Designing a minibinder against a Campylobacter DUF7768 protein

The target is a DUF7768 domain-containing protein from Campylobacter pinnipediorum, and the sequence used may be just one domain of it. The binding site spans helices, loops and strands, mixing greasy side chains with polar and charged ones.

Target sequence: MRTRAGKFVYVATPYAGLGLDKIGTSVVGVKLAKDTCKMIKDAGYVPISPVLCFDGVYDELKDRDDVMQNCLYFMSLCDYVYFSSHPASKNSKGMKRERQEASRIGLTELSFDINCKLTPVLGLC

The starting binder, 94 residues long: GFKFFKKKGFSEKTIERFLNDIIEEIKKILKTIPLSSDSYNDLSELLRQLQNVKNSEELLKIIKEAKEKLKKKPEYKYVYFSIFQALETLEILL

Predicted starting complex, target first:
Amino acid sequence: MRTRAGKFVYVATPYAGLGLDKIGTSVVGVKLAKDTCKMIKDAGYVPISPVLCFDGVYDELKDRDDVMQNCLYFMSLCDYVYFSSHPASKNSKGMKRERQEASRIGLTELSFDINCKLTPVLGLC
Amino acid sequence: GFKFFKKKGFSEKTIERFLNDIIEEIKKILKTIPLSSDSYNDLSELLRQLQNVKNSEELLKIIKEAKEKLKKKPEYKYVYFSIFQALETLEILL
């Protein structure tokens, strides 16, 4: 058993911020989430991806506020957060909300260091 | 163009947007890596190719070759992952 208690990472990747149609958003968004989660898992953490949880499950026409609220709840249960550096992340409204919430609750962000280890980003405030 | 529209496709404007995003990401990464490194040289060449690409066929070839080069670098997971994922996104759109 390689799972470590208290090592859950909320994995934020772009979805609606990709600016694609419904099918393209799902195809690209799910692939990005899976690839990113595999990287987090290989680094020794348990990835939690809202994209993988909710893609194709909620009605994107009318469920946006419920999805975001559930995403932020999932984040509050994690030990860390990881934000994708994919270029589409820059203008993602969902990821902006996720960054704001992570800062508000003091959740530590992980990033890869020069030695290829996923390492806490020390917040200054 | 018109074929992407009939496939519920990705317009030339959408492809150009993602291409420009990749170009800007490469520029940002180049500011952070050593000028003397092979990685700097490879990314600089990729940047030049992307800035001068003439059509979708040439763009697809550039993307596929770049992805193979990036996979071989030890920094791939960390420094280049955003570029690799962005290239994959653009490849899917083409």

The binder meets the site mainly through helices 1 and 4 and the loop before helix 1. Nothing here is measured: structures and binding outcomes alike are computational predictions. Every substitution is in the binder, and each trial is compared with the current lead, initially the starting design.

Do K28->Q and E88->Q improve binding? No, the prediction is a regression. On helix 4, E88 sits near the target's like-charged D35, whereas glutamine hydrogen-bonds to D35 and touches the target's K31. Position 28, on helix 1, makes no lasting contact either way. Relieving a repulsion looks attractive, so the contacts do not explain this loss.

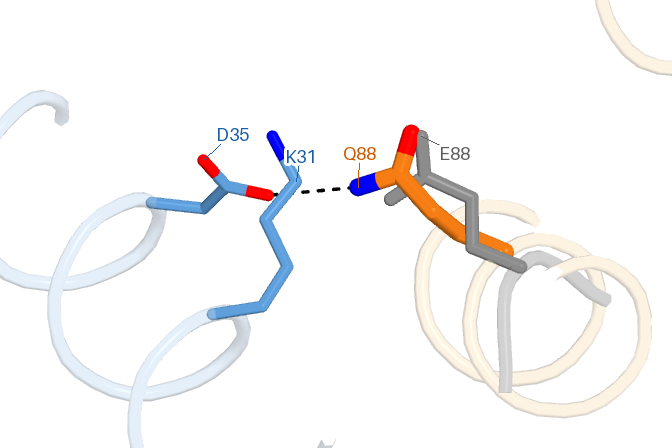
E88->Q beside target K31 and D35, with the old side chain gray, the new one orange and target residues blue. Each close-up shows one of several predicted models, with close polar atoms joined by dashes; the description keeps to bonds found in a majority of the models.

Should we worry that F10->Q and A86->T might wreck binding? There is some cause: it is predicted to worsen. The loop residue F10 lies against the target's L20 and G24, and glutamine holds neither. Threonine keeps alanine's contact from helix 4 to the target's P87. Lost hydrophobic cover on L20, which the binder's F18 also leaves, is a plausible reason.

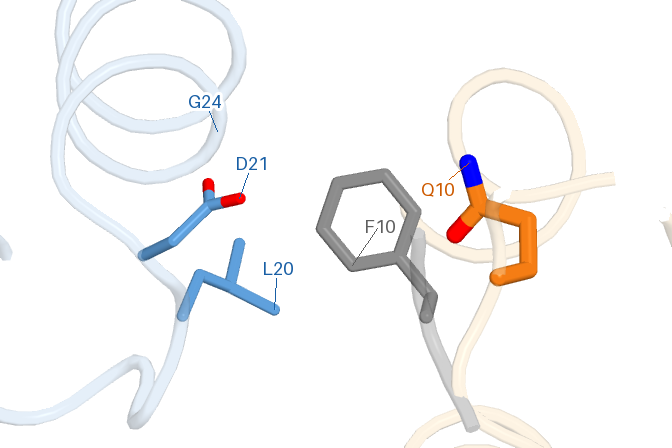
F10->Q with target L20, D21 and G24.

True or false: F18->I with F81->H changes binding very little. False; predicted binding deteriorates sharply. From helix 1, F18 reaches the target's L18 and L20, but isoleucine only grazes L20. On helix 4, histidine retains F81's contact with the target's M39 and loses D35. Both swaps shrink a hydrophobic surface, and either could be costly.

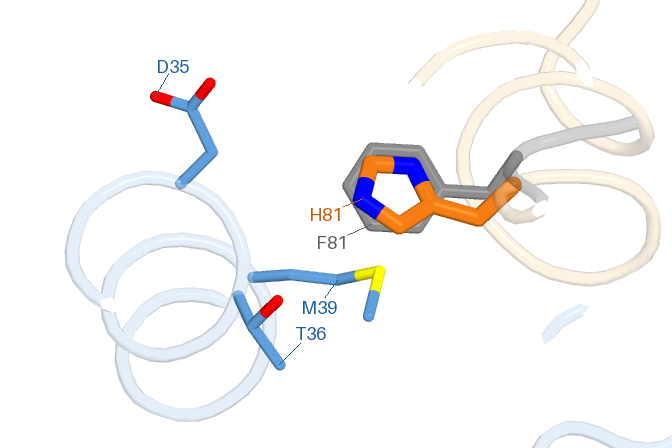
F81->H with target D35, T36 and M39.

How do F81->M and A86->Y affect the favourability of binding? In the model, it falls steeply. Methionine keeps the target's M39 and trades D35 for F112. Tyrosine adds the target's H86 to alanine's P87 contact, while the binder's F18 loses the target's L18. A large ring in place of a methyl group may unsettle the fit.

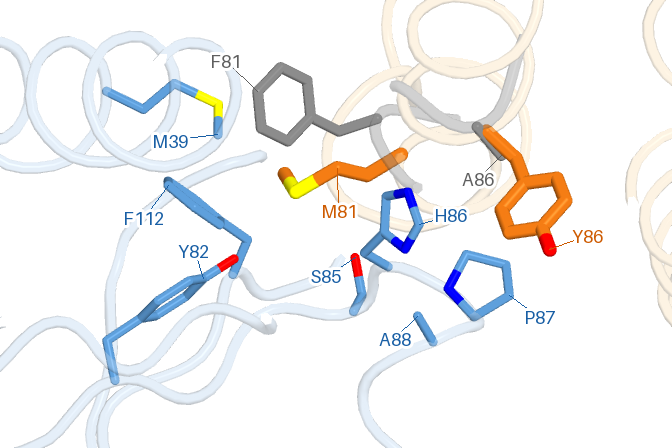
F81->M and A86->Y with target M39, H86, P87 and F112.

Is the variant with R17->E and K28->R a stronger binder? No, it is predicted to be weaker. R17, on helix 1, hydrogen-bonds to the backbone of the target's L18 and G19. Glutamate cannot donate such bonds and loses contact. Position 28 stays off the interface, making the missing arginine at 17 the likelier cause.

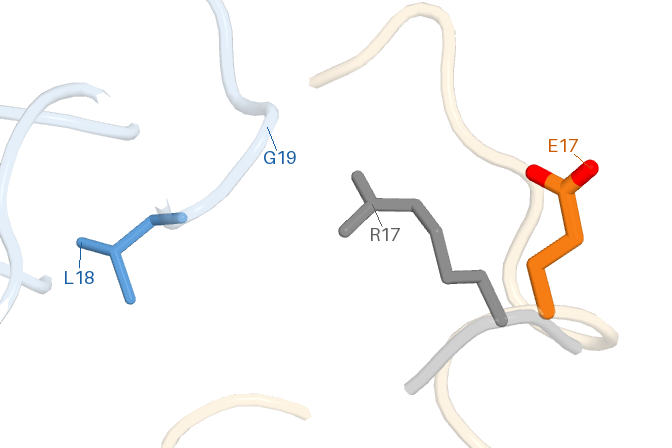
R17->E with target L18 and G19.

Are F10->D and A86->P an improvement? No, they bring a large predicted regression. Aspartate abandons the target's L20 and G24. Proline touches the target's H86 as well as P87, but it lacks a backbone amide hydrogen and may distort helix 4. The binder also loses its R17 bond to target G19 and its F18 contact with target L20.

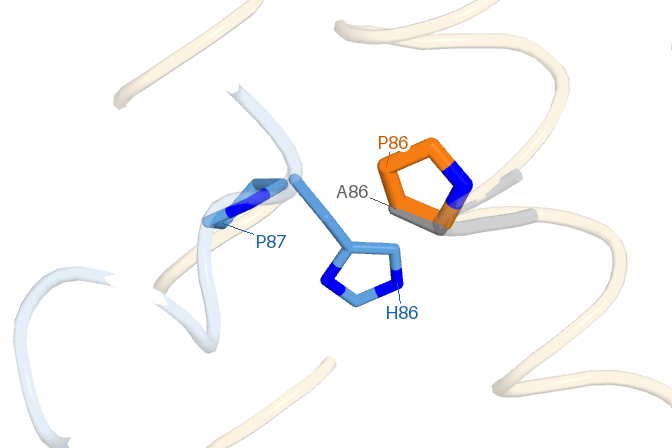
A86->P with target H86 and P87.

Is there reason to fear F10->R with Q85->N? Yes, binding is predicted to be much worse. Arginine, too, gives up F10's contacts. On helix 4, Q85 rests against the target's L32 and hydrogen-bonds to its T36. Asparagine, one carbon shorter, keeps L32 but apparently cannot reach T36. Both losses may contribute.

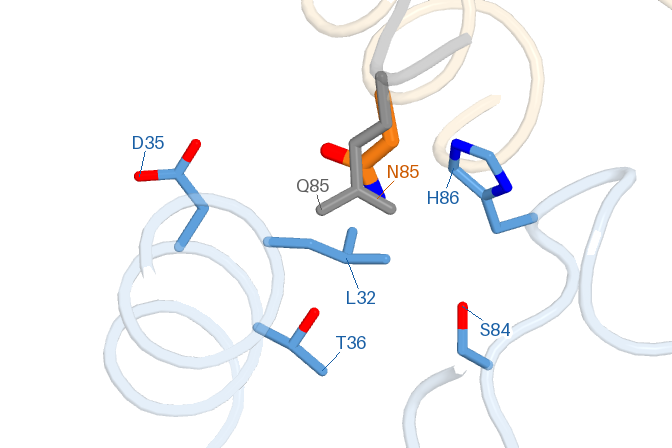
Q85->N with target L32, D35 and T36.

True or false: D38->E with E75->R makes little difference. False; predicted binding improves. Position 38, on helix 2, stays clear of the target. In the loop before helix 4, E75 has no stable contact, whereas arginine lays its long side chain against the target's I114. That added reach may explain the gain, although the binder's F10 loses target G24. Both substitutions enter the current lead.

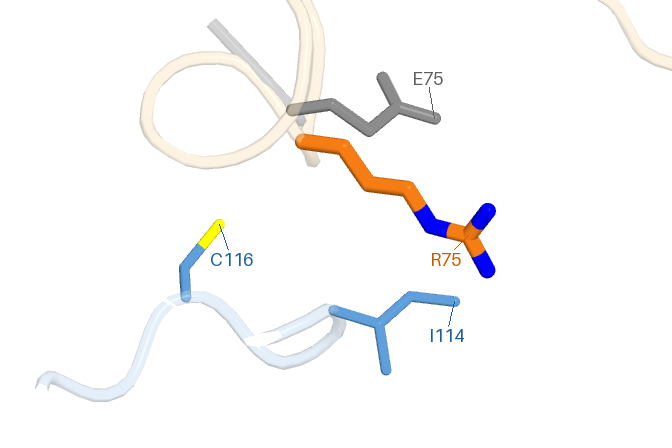
E75->R with target I114 and C116.

What do S82->E and L93->Y, both on helix 4, do to the favourability of binding? The computed value drops a long way. Serine simply touches the target's S85, while glutamate hydrogen-bonds to the target's Y82 and S85. Tyrosine keeps leucine's contact with the target's L20 and bonds to its L18 backbone. Yet the binder's R17 loses its backbone bonds, and F18 leaves target L18. The new bonds seem to come at the expense of helix 1's grip.

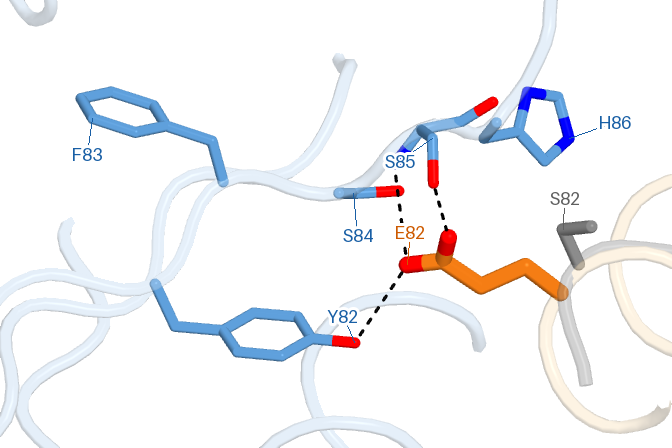
S82->E with target Y82, S84 and S85.

Do F18->L and E25->K make a stronger binder? No, a far weaker one in the model. Leucine loses the target's L18 and L20 and merely brushes its P87. Further along helix 1, lysine exchanges E25's contact with P87 for a bond to the target's S85 backbone. As with isoleucine, an aliphatic side chain at 18 seems a poor stand-in for the ring.

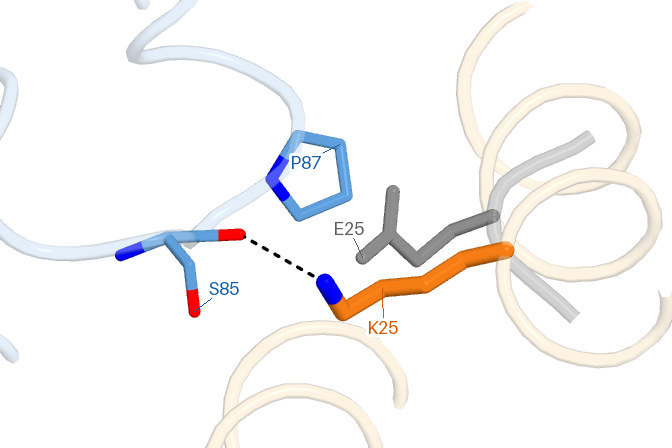
E25->K with target S85 and P87.

Do F10->Y and V79->R represent an improvement? Yes, a predicted improvement. Tyrosine preserves phenylalanine's contact with the target's L20, and also touches and hydrogen-bonds to the target's D21. Position 79, on helix 4, has no lasting contact before or after. Keeping the ring while adding a hydroxyl is the likely benefit, though it is not tested alone. Both substitutions join the current lead.

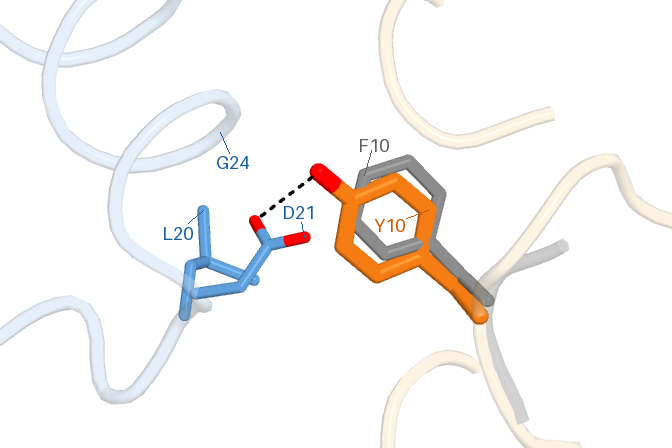
F10->Y with target L20, D21 and G24.

Might E58->D and E88->D spoil binding? No, they seem to leave predicted binding about where it is. Position 58, on helix 3, is off the interface. Aspartate at 88 gains a salt bridge to the target's K31 but, like glutamate, remains near its negative D35. The new bridge brings no evident advantage, and the current lead stays.

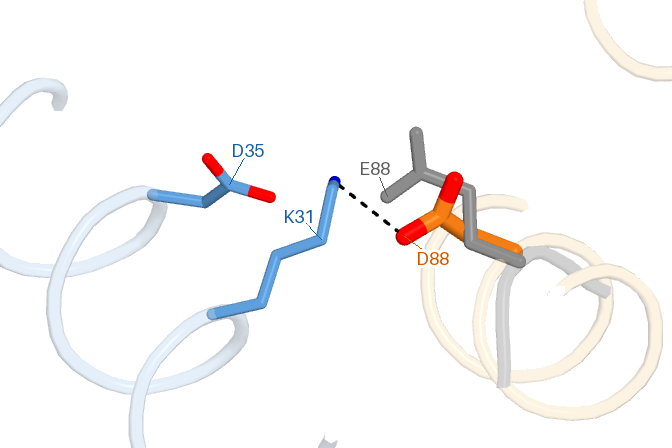
E88->D with target K31 and D35.

True or false: T14->Y with E88->D hardly alters binding. False; it deteriorates greatly in the prediction. D88 makes the same contacts as in the previous trial, which directs suspicion to position 14 on helix 1. Threonine there only skims the target's L20. Tyrosine settles against it while the binder's Y10 loses it, suggesting that the rings compete for the same leucine.

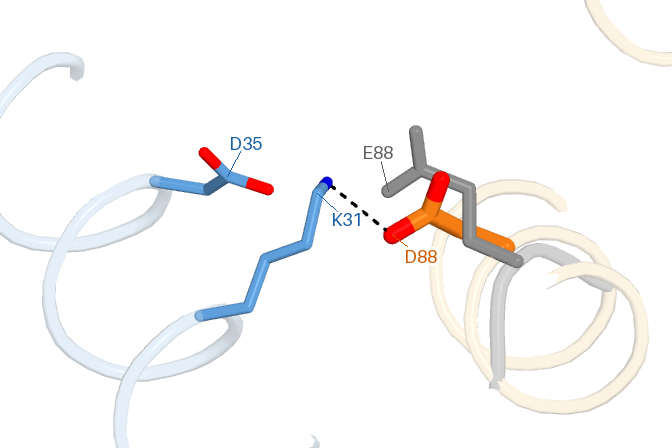
E88->D with target K31 and D35.

How does the favourability of binding respond to Y78->R and I92->M, both on helix 4? It is predicted to go down. In the current lead, Y78 contacts the target's D113 and I114; arginine moves to its F112 and C116. Methionine extends isoleucine's contact with the target's V28 to V27 and K31. Meanwhile the binder's R75 leaves target I114, and its K77 leaves target M39 and C116, losses that may outweigh the gains.

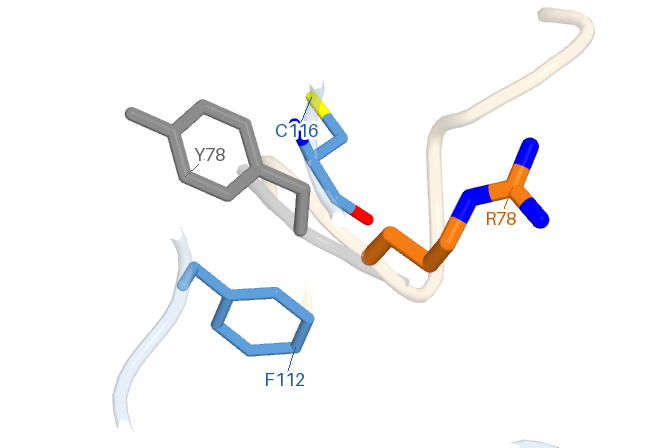
Y78->R with target F112 and C116, the old binder laid onto the new pose.

Is the variant with Y76->F and Y78->R stronger? No, it is modelled as weaker. On helix 4, phenylalanine loses Y76's faint contact with the target's C116. Arginine this time keeps the target's D113 and I114, but the binder's K77 again loses C116. The repeated decline hints that tyrosine suits position 78 better, though arginine is never tried alone.

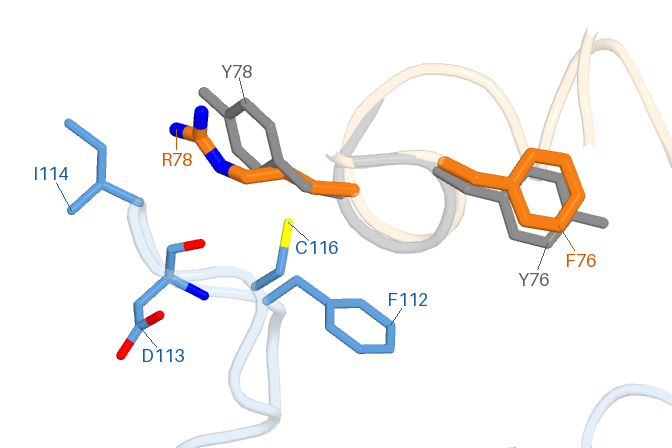
Y78->R and Y76->F with target F112, D113, I114 and C116.

Do K77->R and I92->P improve matters? No, the predicted regression is large. Arginine preserves lysine's contacts with the target's M39, F112 and C116. Proline retains only a trace of isoleucine's contact with the target's V28 and probably disturbs the end of helix 4, so it is the stronger suspect.

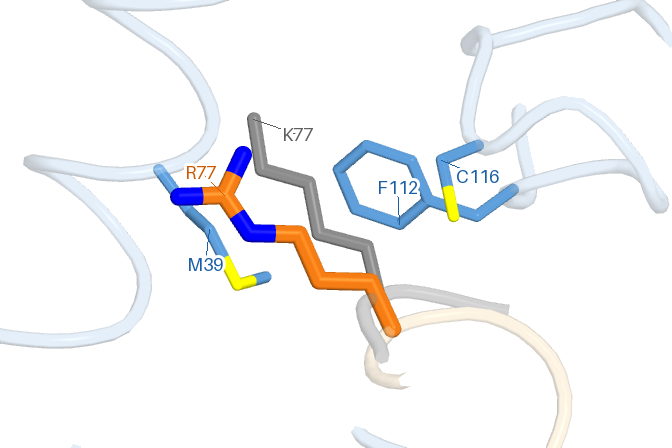
K77->R with target M39, F112 and C116.

Should F18->E and R75->Q worry us? Yes, binding is expected to worsen severely. Glutamate puts a charge where the ring meets the target's L18 and L20, keeping only a slight touch on L18. Glutamine loses the target's I114. The binder's Y78 also takes over K77's contacts, so both ends of the interface change.

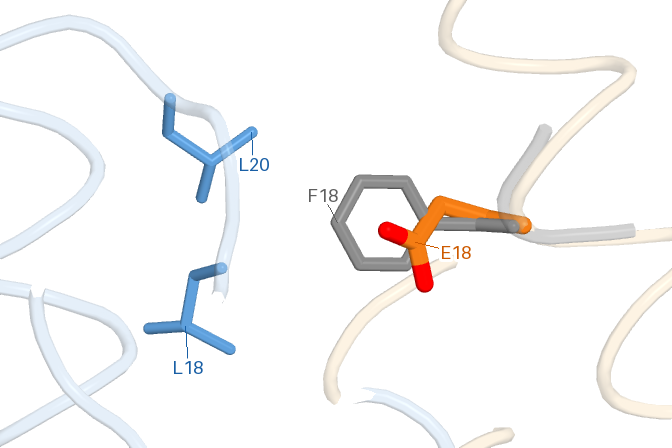
F18->E with target L18 and L20.

True or false: Y10->A with R17->K leaves binding much as it is. False; modelled binding declines. Alanine loses the bond to the target's D21 and scarcely reaches its L20. Lysine keeps the positive charge but not arginine's bonds to the target's L18 and G19 backbone, suggesting that position 17 needs the guanidinium group as well as a charge.

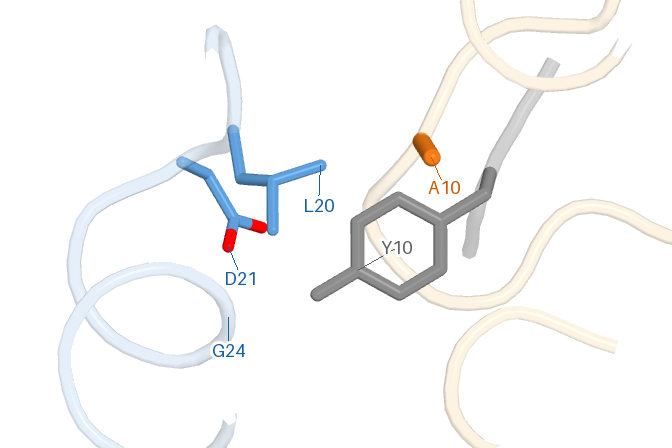
Y10->A with target L20, D21 and G24.

How is the favourability of binding affected by A86->W and T89->M? It falls greatly in the prediction, and the model cannot place this variant reliably. In the current lead, A86 sits against the target's P87, while T89, a turn along helix 4, touches its V28 and hydrogen-bonds to its H86. Crowding is plausible, but the new contacts are unknown.

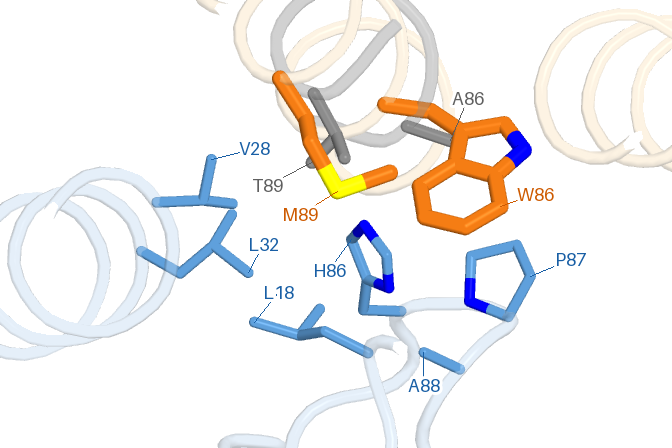
T89->M and A86->W with target V28, H86 and P87.

The best design overall comes from trial 11 and carries F10->Y, D38->E, E75->R and V79->R. It is predicted to bind far better than the start, and its interface is modelled with confidence.

Final sequence: GFKFFKKKGYSEKTIERFLNDIIEEIKKILKTIPLSSESYNDLSELLRQLQNVKNSEELLKIIKEAKEKLKKKPRYKYRYFSIFQALETLEILL

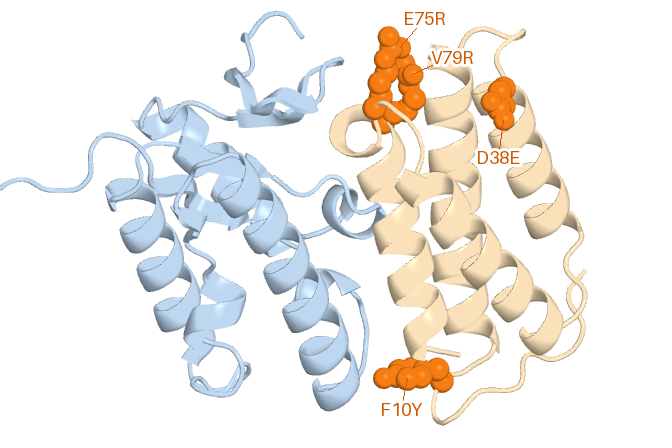
The final complex, with the target pale blue, the binder pale orange and side chains that differ from the start as orange spheres.

What does this target want? Since substitutions come in pairs, each preference is an inference. Around the target's L18 to D21 stretch, the predictions favor tyrosine at binder position 10, phenylalanine at 18 and arginine at 17, giving rings to cover the leucines and donors to bond with D21 and the backbone. At the target's F112 to C116 edge, they favor long side chains at binder positions 75 and 77, arginine and lysine here, with tyrosine at 78.

Along helix 4, they favor keeping F81 against target M39, Q85 long enough to reach target T36, T89 bonded to target H86, a hydrophobic I92 on target V28, and small residues at 82 and 86. Binder position 88 appears to accept either acid. The predictions disfavor prolines in this helix, extra bulk at 14 or 86, removing the rings at 10 and 18, and new contacts that displace the existing hold on the target's L18 to L20 segment.